Designing a small binder for a Nudix hydrolase domain

The target is a Nudix hydrolase domain-containing protein from Chloroflexota: MRKIYDRISAGGLVYKNQNSNIHFVICFKKSTNRWHLPKGTQEINENIKNTALREVEEETGLKVSIKNFLSNLEYSFMDKNNTINKKVVFYTMEPLGGSFANHDNEFDDVIWATKEKCIELLKYENERQLVNKAYQMVKKNG

The starting binder has 64 residues: MNSINFTEEDKEELKQYLRNGEEDKAEKLLWSLAPPDASDKEKKLLIEMVIMDLFDQVDELDKQ

A model of the two together, with the target as the first chain:
Amino acid sequence: MRKIYDRISAGGLVYKNQNSNIHFVICFKKSTNRWHLPKGTQEINENIKNTALREVEEETGLKVSIKNFLSNLEYSFMDKNNTINKKVVFYTMEPLGGSFANHDNEFDDVIWATKEKCIELLKYENERQLVNKAYQMVKKNG
Amino acid sequence: MNSINFTEEDKEELKQYLRNGEEDKAEKLLWSLAPPDASDKEKKLLIEMVIMDLFDQVDELDKQ
């Protein structure tokens, strides 16, 4: 009988309203020369919301709070004799404090970007779709 | 449905492409492995999700 393993990652769309514009946080990873949304892999005995908070705070240097569930992305693949189900969960988040300077990695960059800038810089359609969805959700609730 | 079947050898080849900045090669291999009954839009989104996950795995190794 094949075994099924779940691999869970979580992250967030941290937003703020600046001069009547909604901005989101995006991160640059120099090693892969790629802009991305902050996310990472769940640790042992960690619930999904805590994974999202921890990874966002680690990658951005901010302290954040979860506002709403945003999206759940899923796919599966075979790895040796096992089926792996990958799940990626995103939340909208608000900043509570902290600073990008708390992210002590001289090779990475973290910025606030408008929706339009996020769409320009994020390479993958999945990430661009998340930004568009977060924008509509924040605008509707706001 | 949102499933792609690849071997451990494929996975390691994909990771090497990503480490070497050869994302086009990774994408091409994943296209060949995508479910044939999926639309091109569905295939593209699935492939992007796999690439994003493989980047996360590469990034995890770099944190060690």

The site includes a target strand carrying Tyr75, Ser76 and Phe77, a loop and helix spanning Tyr124 to Glu127, and basic residues such as Arg7, Lys29, Arg34 and Lys39. The binder meets it mainly through its N-terminal loop and third helix. From here on, residues belong to the binder unless marked as the target's. Nothing here is measured: the structures are predictions, and every binding outcome is inferred from them.

Q: What comes of threonine in place of Glu48 and isoleucine in place of Val50? In the third helix, Glu48 hydrogen-bonds to the backbone of target Glu125 and Asn126, while Val50 rests on target Tyr75.

A: Predicted affinity is lower, and the swaps are dropped. No reliable bound arrangement emerges; threonine may be too short to reach that backbone.

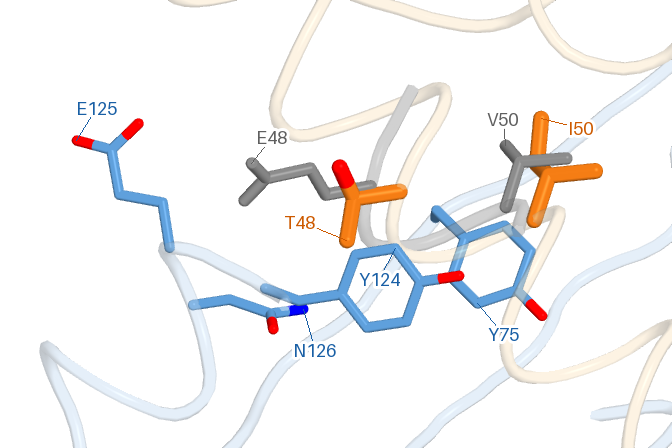
The swaps to Thr48 and Ile50, with target Tyr75 and Tyr124 to Asn126, showing old side chains in gray, new in orange and target residues in blue. In every panel, a dashed line is a polar contact in that particular model; the discussion ignores those that don't recur across predictions.

Q: How about glutamine in place of Lys11, leucine in place of Lys41 and glutamate in place of Asp59? Lys11, in the first helix, grazes target Asp79; in the third, Lys41 has no lasting partner and Asp59 just reaches target Lys29.

A: The trial is predicted to be beneficial and becomes the best design so far. Gln11 meets target Phe77, and Glu59 forms a salt bridge with target Lys29, plausibly thanks to its extra length.

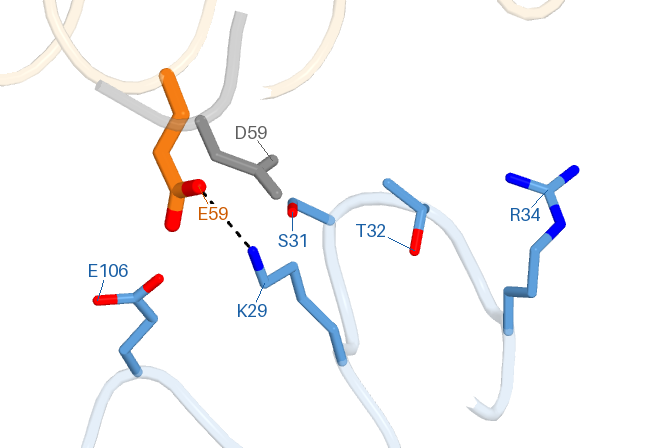
Glutamate in place of Asp59, with target Lys29, Ser31 and Arg34.

Q: Suppose we put lysine in place of Glu48, leucine in place of Ile51 and glutamate in place of Asp56? Glu48 holds the target backbone, Ile51 brushes target Tyr124, and Asp56 pairs with target Lys39.

A: This is computed to be strongly unfavorable and is discarded. The binder cannot be placed confidently. Backbone amides at the start of a helix generally welcome negative charge, so lysine may be a poor match.

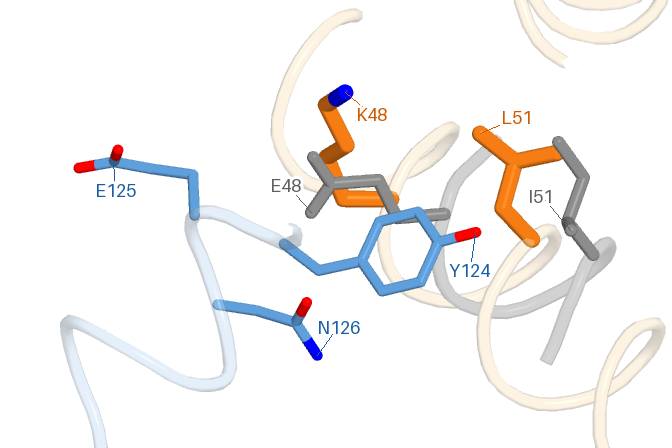
The swaps to Lys48 and Leu51, with target Tyr124, Glu125 and Asn126.

Q: What about tyrosine in place of Phe6, a loop residue lying on target Phe77, and valine in place of Ile47, which stays clear of the target?

A: The pair is predicted to be neutral and is not kept. Tyr6 lies on the same residue, as one aromatic ring replacing another might.

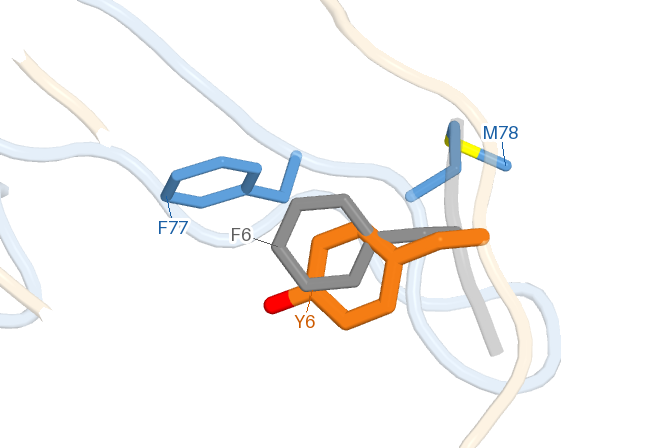
Tyrosine in place of Phe6, with target Phe77 and Met78.

Q: And tyrosine in place of each of Phe6, Val50 and Lys63? The first two touch target Phe77 and Tyr75 respectively; Lys63 is unengaged.

A: Predicted affinity falls, so none is kept. Tyr50 hydrogen-bonds to the backbone of target Ser76, while Asn2 and Ile4 lose their backbone bonds there. The bulky ring appears to displace the loop.

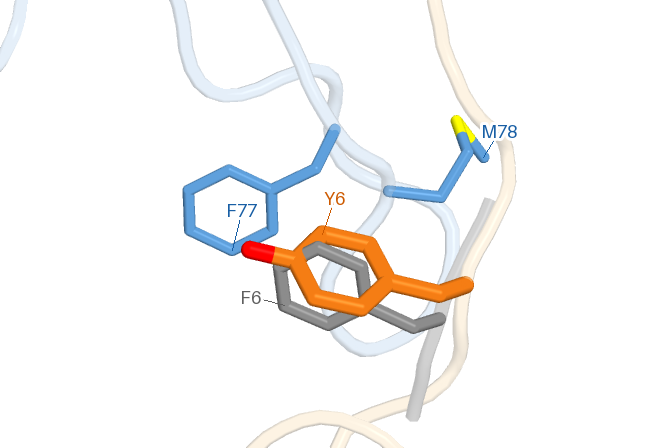
The swap to Tyr6, beside target Phe77 and Met78.

Q: What follows from isoleucine in place of Val50, aspartate in place of Gln57 and threonine in place of Glu60? Val50 touches target Tyr75, Gln57 leans on target Arg7, and Glu60 bonds to target Arg7 and Thr41.

A: The set is predicted to be deleterious and is dropped. Ile50 keeps its contact and Asp57 pairs with target Arg7, but Asp53 loses that arginine and Thr60 disengages. The salt bridges gained may not repay those lost.

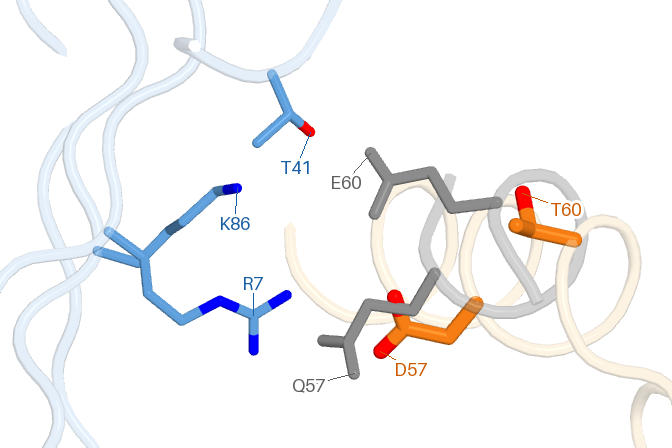
The swaps to Asp57 and Thr60, with target Arg7, Thr41 and Lys86.

Q: How does the binder fare with leucine in place of Asn2 and tyrosine in place of both Phe6 and Phe55? These contact the target's Ser76 backbone, Phe77 and Thr32, respectively.

A: Predicted affinity is higher, and all three carry forward. Each keeps its partner, while Met1 now settles along target Glu74 to Ser76. A better-seated loop may explain the gain, though no swap is isolated.

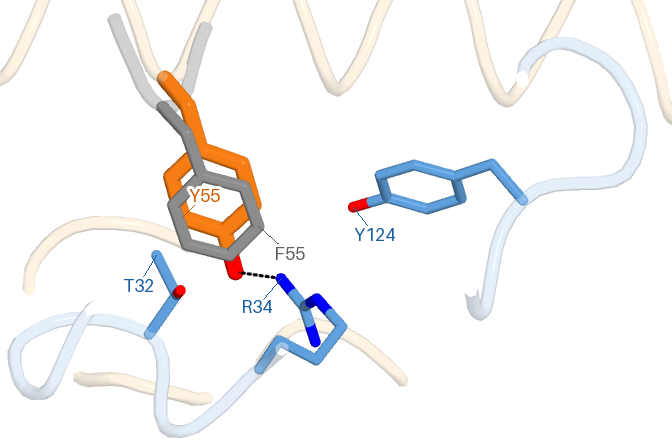
Tyrosine in place of Phe55, with target Thr32, Arg34 and Tyr124.

Q: What of asparagine in place of Met49, which covers target Leu73 to Tyr75, and valine in place of Ile51, which skims target Tyr124?

A: The pair is computed to be unfavorable and is set aside. Val51 still skims its neighbor and Asn49 touches target Leu73 and Tyr75, but Leu45 loses its backbone bond to target Asn126. A polar amide probably suits this greasy patch poorly.

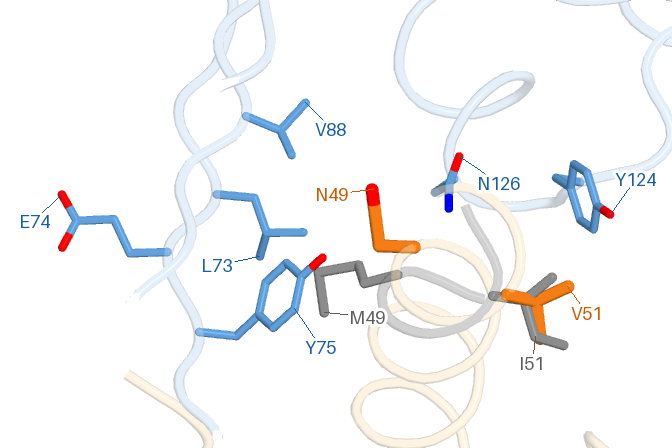
The swaps to Asn49 and Val51, with target Leu73, Tyr75 and Tyr124.

Q: What do we get from serine in place of Glu48 and tyrosine in place of Ile51? Glu48 bonds to target Glu125 and Asn126, and Ile51 lightly meets target Tyr124.

A: The swaps are predicted to be strongly deleterious and are discarded. The bound geometry is uncertain. Serine presumably lacks glutamate's reach and charge, and the ring may add crowding.

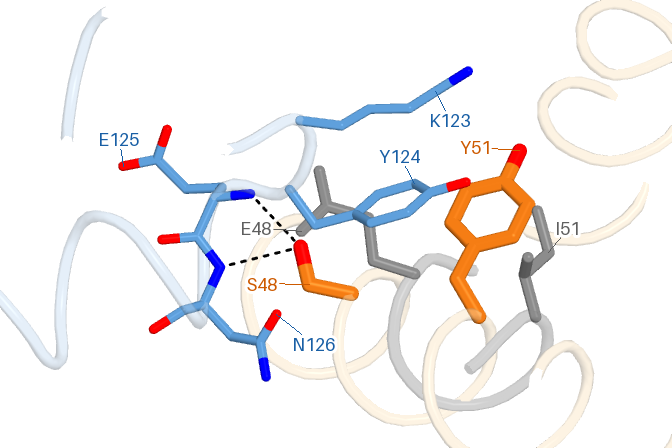
The swaps to Ser48 and Tyr51, with target Lys123 to Asn126.

Q: What happens with aspartate in place of Tyr6 and histidine in place of Glu23? Tyr6 rests on target Phe77; Glu23, in the second helix, bonds to target Arg34, Lys123 and Tyr124.

A: Predicted affinity is much lower, and neither stays. Both new residues make only glancing contacts. Losing the ring's packing and the acid's salt bridges could each contribute.

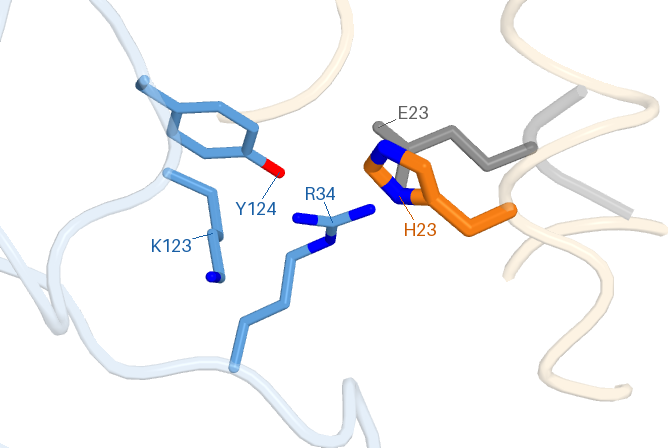
Histidine in place of Glu23, with target Arg34, Lys123 and Tyr124.

Q: How about serine in place of Lys44 and methionine in place of Gln57? Lys44 sits near the like-charged target Arg128, and Gln57 grazes target Arg7 and Lys86.

A: This is computed to be strongly unfavorable and is dropped. Ser44 is unengaged, Met57 brushes target Arg7 and Phe77, and Ile4 and Asp53 stop packing against target Tyr75. The contacts do not readily explain so large a fall.

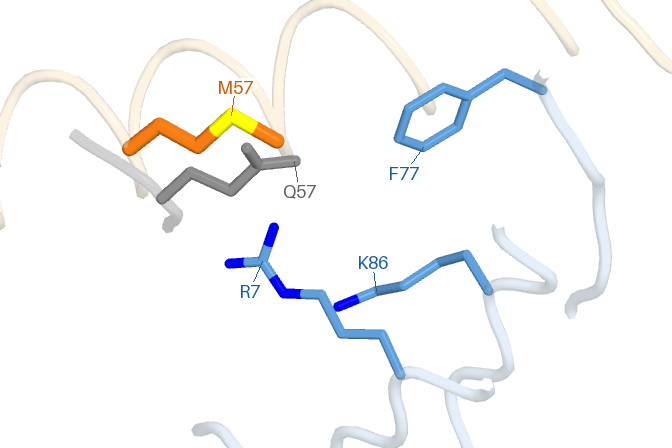
Methionine in place of Gln57, with target Arg7, Phe77 and Lys86.

Q: Suppose we try asparagine in place of Met1, valine in place of Tyr6 and glutamine in place of Leu45? Met1 covers target Glu74 to Ser76 and Asn85, Tyr6 meets target Phe77, and Leu45 lies against target Glu125 and Asn126.

A: Predicted affinity is lower, so the best design so far stands. Val6 stays on target Phe77, while Asn1 and Gln45 hydrogen-bond to target Glu74 and Gln129, respectively. Those bonds may not offset the lost nonpolar packing.

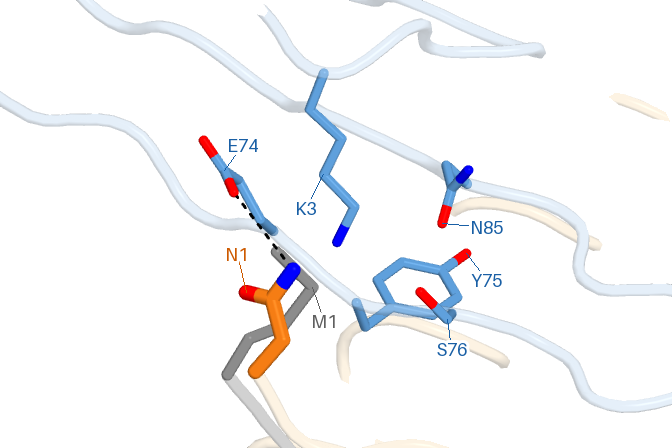
Asparagine in place of Met1, with target Glu74 to Ser76 and Asn85.

Q: What of alanine in place of Ser3, proline in place of Met49 and glutamate in place of Asp56? Ser3 skims target Ser76, Met49 covers target Leu73 to Tyr75, and Asp56 pairs with target Lys39.

A: The set is predicted to be strongly deleterious and is not kept. Glu56 adds bonds to target Arg7, Ser9 and Thr41, but Pro49 leaves target Leu73, and Leu2 loses its backbone bond to target Ser76. Proline probably distorts the helix.

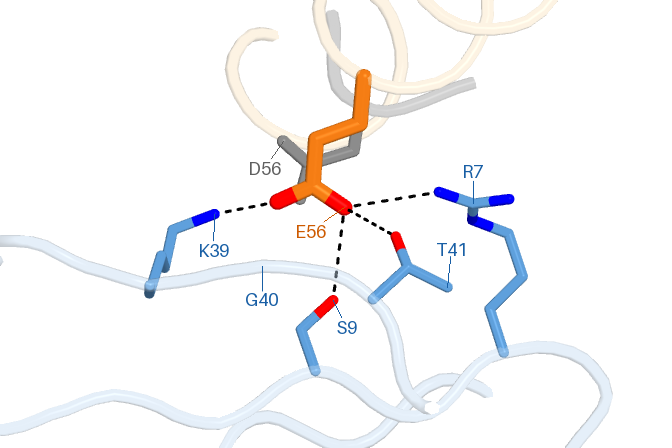
Glutamate in place of Asp56, with target Arg7, Ser9, Lys39 and Thr41.

Q: And phenylalanine in place of Met1, glutamine in place of Glu48 and glutamate in place of Met49? Both methionines lie around target Tyr75, and Glu48 holds the target backbone.

A: These are computed to be unfavorable and are dropped. Phe1 retains only target Glu74, Gln48 keeps the backbone bonds, and Glu49 pairs with target Lys39. Placing a charge against target Leu73 and Val88 may cost more than that bridge returns.

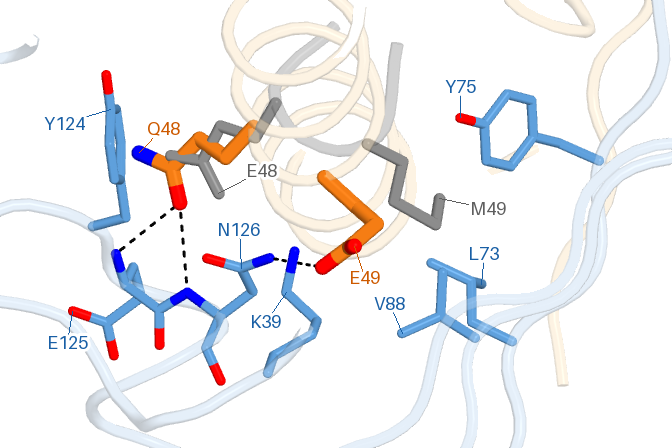
The swaps to Glu49 and Gln48, with target Lys39, Leu73, Val88 and Asn126.

Q: What follows from arginine in place of Met1 and tryptophan in place of both Ile51 and Tyr55? Met1 lines the target strand, Ile51 grazes target Tyr124, and Tyr55 rests on target Thr32.

A: Predicted affinity is lower, and none carries forward. Arg1 pairs with target Glu74, and Trp55 keeps its partner. Trp51 hydrogen-bonds to target Tyr124 while Glu23 loses its own bond there, suggesting that the two compete.

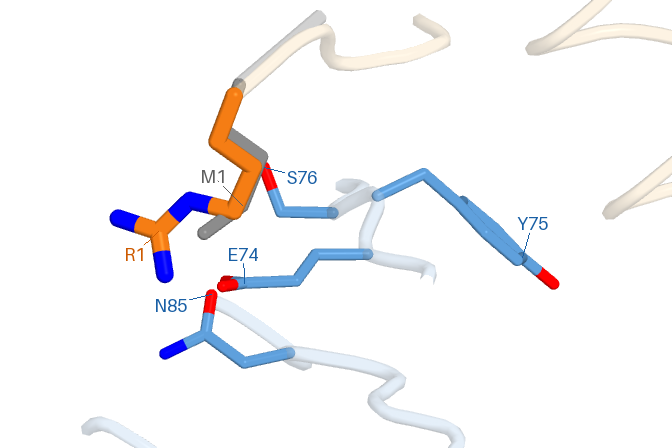
Arginine in place of Met1, with target Glu74, Tyr75 and Asn85.

Q: What about alanine in place of Ser3 and methionine in place of Gln57? Ser3 just reaches target Ser76, as Gln57 does target Arg7 and Lys86.

A: The pair is predicted to be beneficial and gives the best design so far. Met57 lies against target Phe77 and Asp79, Ile4 moves onto target Phe77, and Tyr6 shifts to target Met78. This repacking may account for the gain. Both swaps appeared in earlier losses, which casts suspicion on their companions there.

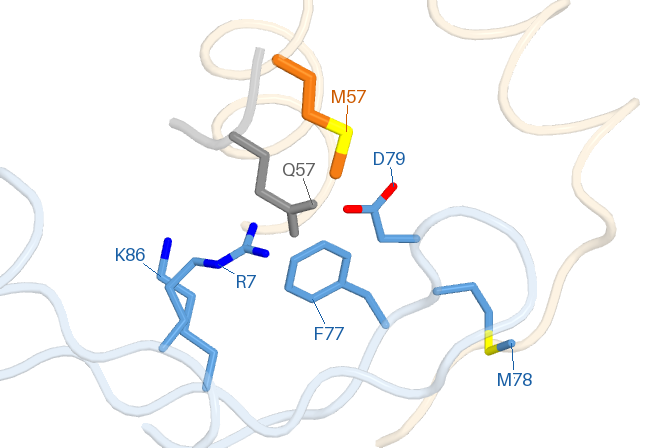
The swap to Met57, with target Phe77, Met78 and Asp79.

Q: What happens with alanine in place of both Ser32 and Met49? Ser32, in the second helix, has no lasting partner; Met49 touches target Leu73, Tyr75, Val88 and Asn126.

A: The trial is predicted to be neutral and is not kept. Ala49 retains only target Tyr75. Perhaps being nonpolar and helix-friendly matters more here than size.

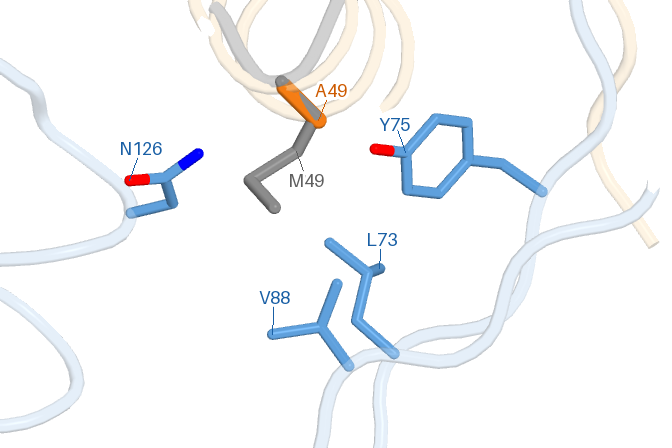
Alanine in place of Met49, with target Leu73, Tyr75, Val88 and Asn126.

Q: How about phenylalanine in place of Lys15, in the first helix, and valine in place of Ile47, in the third? Neither old residue steadily touches the target.

A: This is computed to be favorable, and both are kept. Neither new residue engages the target, though Val50 now reaches target Phe77 and a few other contacts lapse. The contacts leave the gain unexplained; altered packing within the binder is possible.

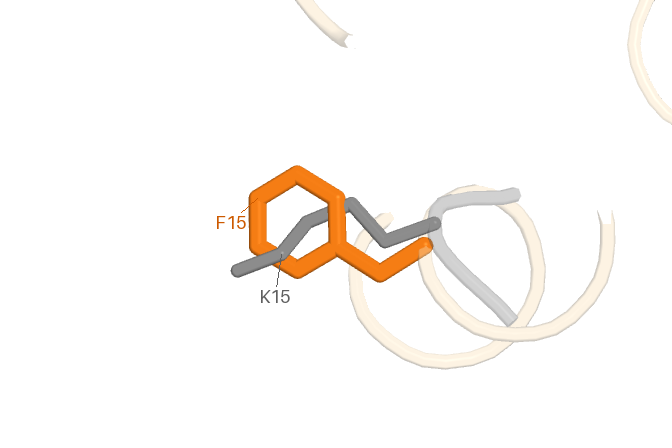
Phenylalanine in place of Lys15, with no target residue near enough to draw.

Q: What comes of aspartate in place of Tyr6, isoleucine in place of Met49 and alanine in place of Val50? Tyr6 holds target Met78, Met49 covers the patch around target Leu73, and Val50 meets target Tyr75 and Phe77.

A: Predicted affinity is much lower, and the swaps are discarded. Asp6 makes only a backbone bond to target Met78, Ile49 loses target Leu73 and Val88, and Ala50 loses target Tyr75. Thinner packing at several places is a likely cause.

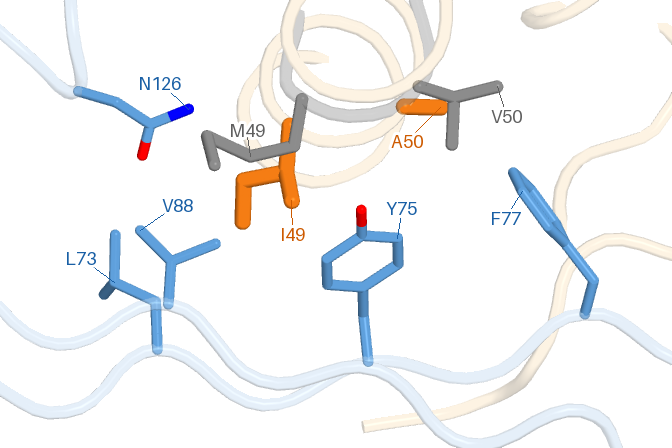
The swaps to Ile49 and Ala50, with target Leu73, Tyr75, Phe77 and Val88.

The best design overall, from the trial that added Phe15 and Val47, has a confidently modelled interface and far higher predicted affinity than the start: MLAINYTEEDQEELFQYLRNGEEDKAEKLLWSLAPPDASDLEKKLLVEMVIMDLYDMVEELDKQ

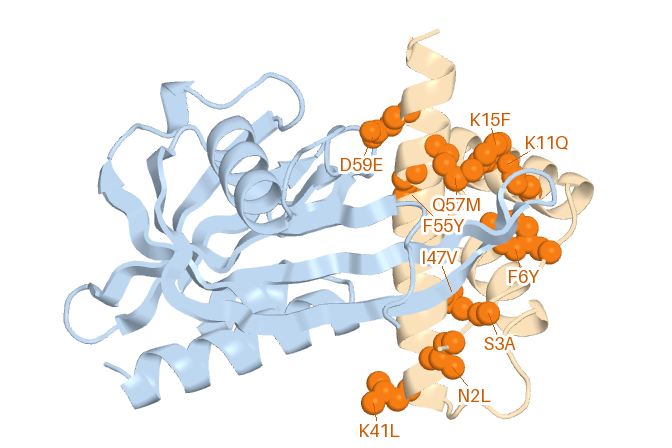
The final complex, with the target pale blue, the binder pale orange and side chains that differ from the start as orange spheres.

The predictions favor an N-terminal loop whose backbone pairs with target Ser76, with methionine at position 1 and an aromatic ring at 6. Along the third helix they favor nonpolar side chains: leucine at 45 and 46, methionine or alanine at 49, compact valine at 50 and methionine at 57, with tyrosine at 55 against target Thr32.

They also favor well-placed acids: Glu48 at the backbone of target Glu125 and Asn126, Glu23 at target Arg34 and Tyr124, and Asp53, Asp56 and Glu59 facing the target's lysines. Every trial replacing Glu48 lowers predicted affinity. Other things to avoid are aspartate at 6, proline or polar residues at 49, large rings at 50 or 51, and possibly the loss of Lys44, though each was tried only alongside other swaps.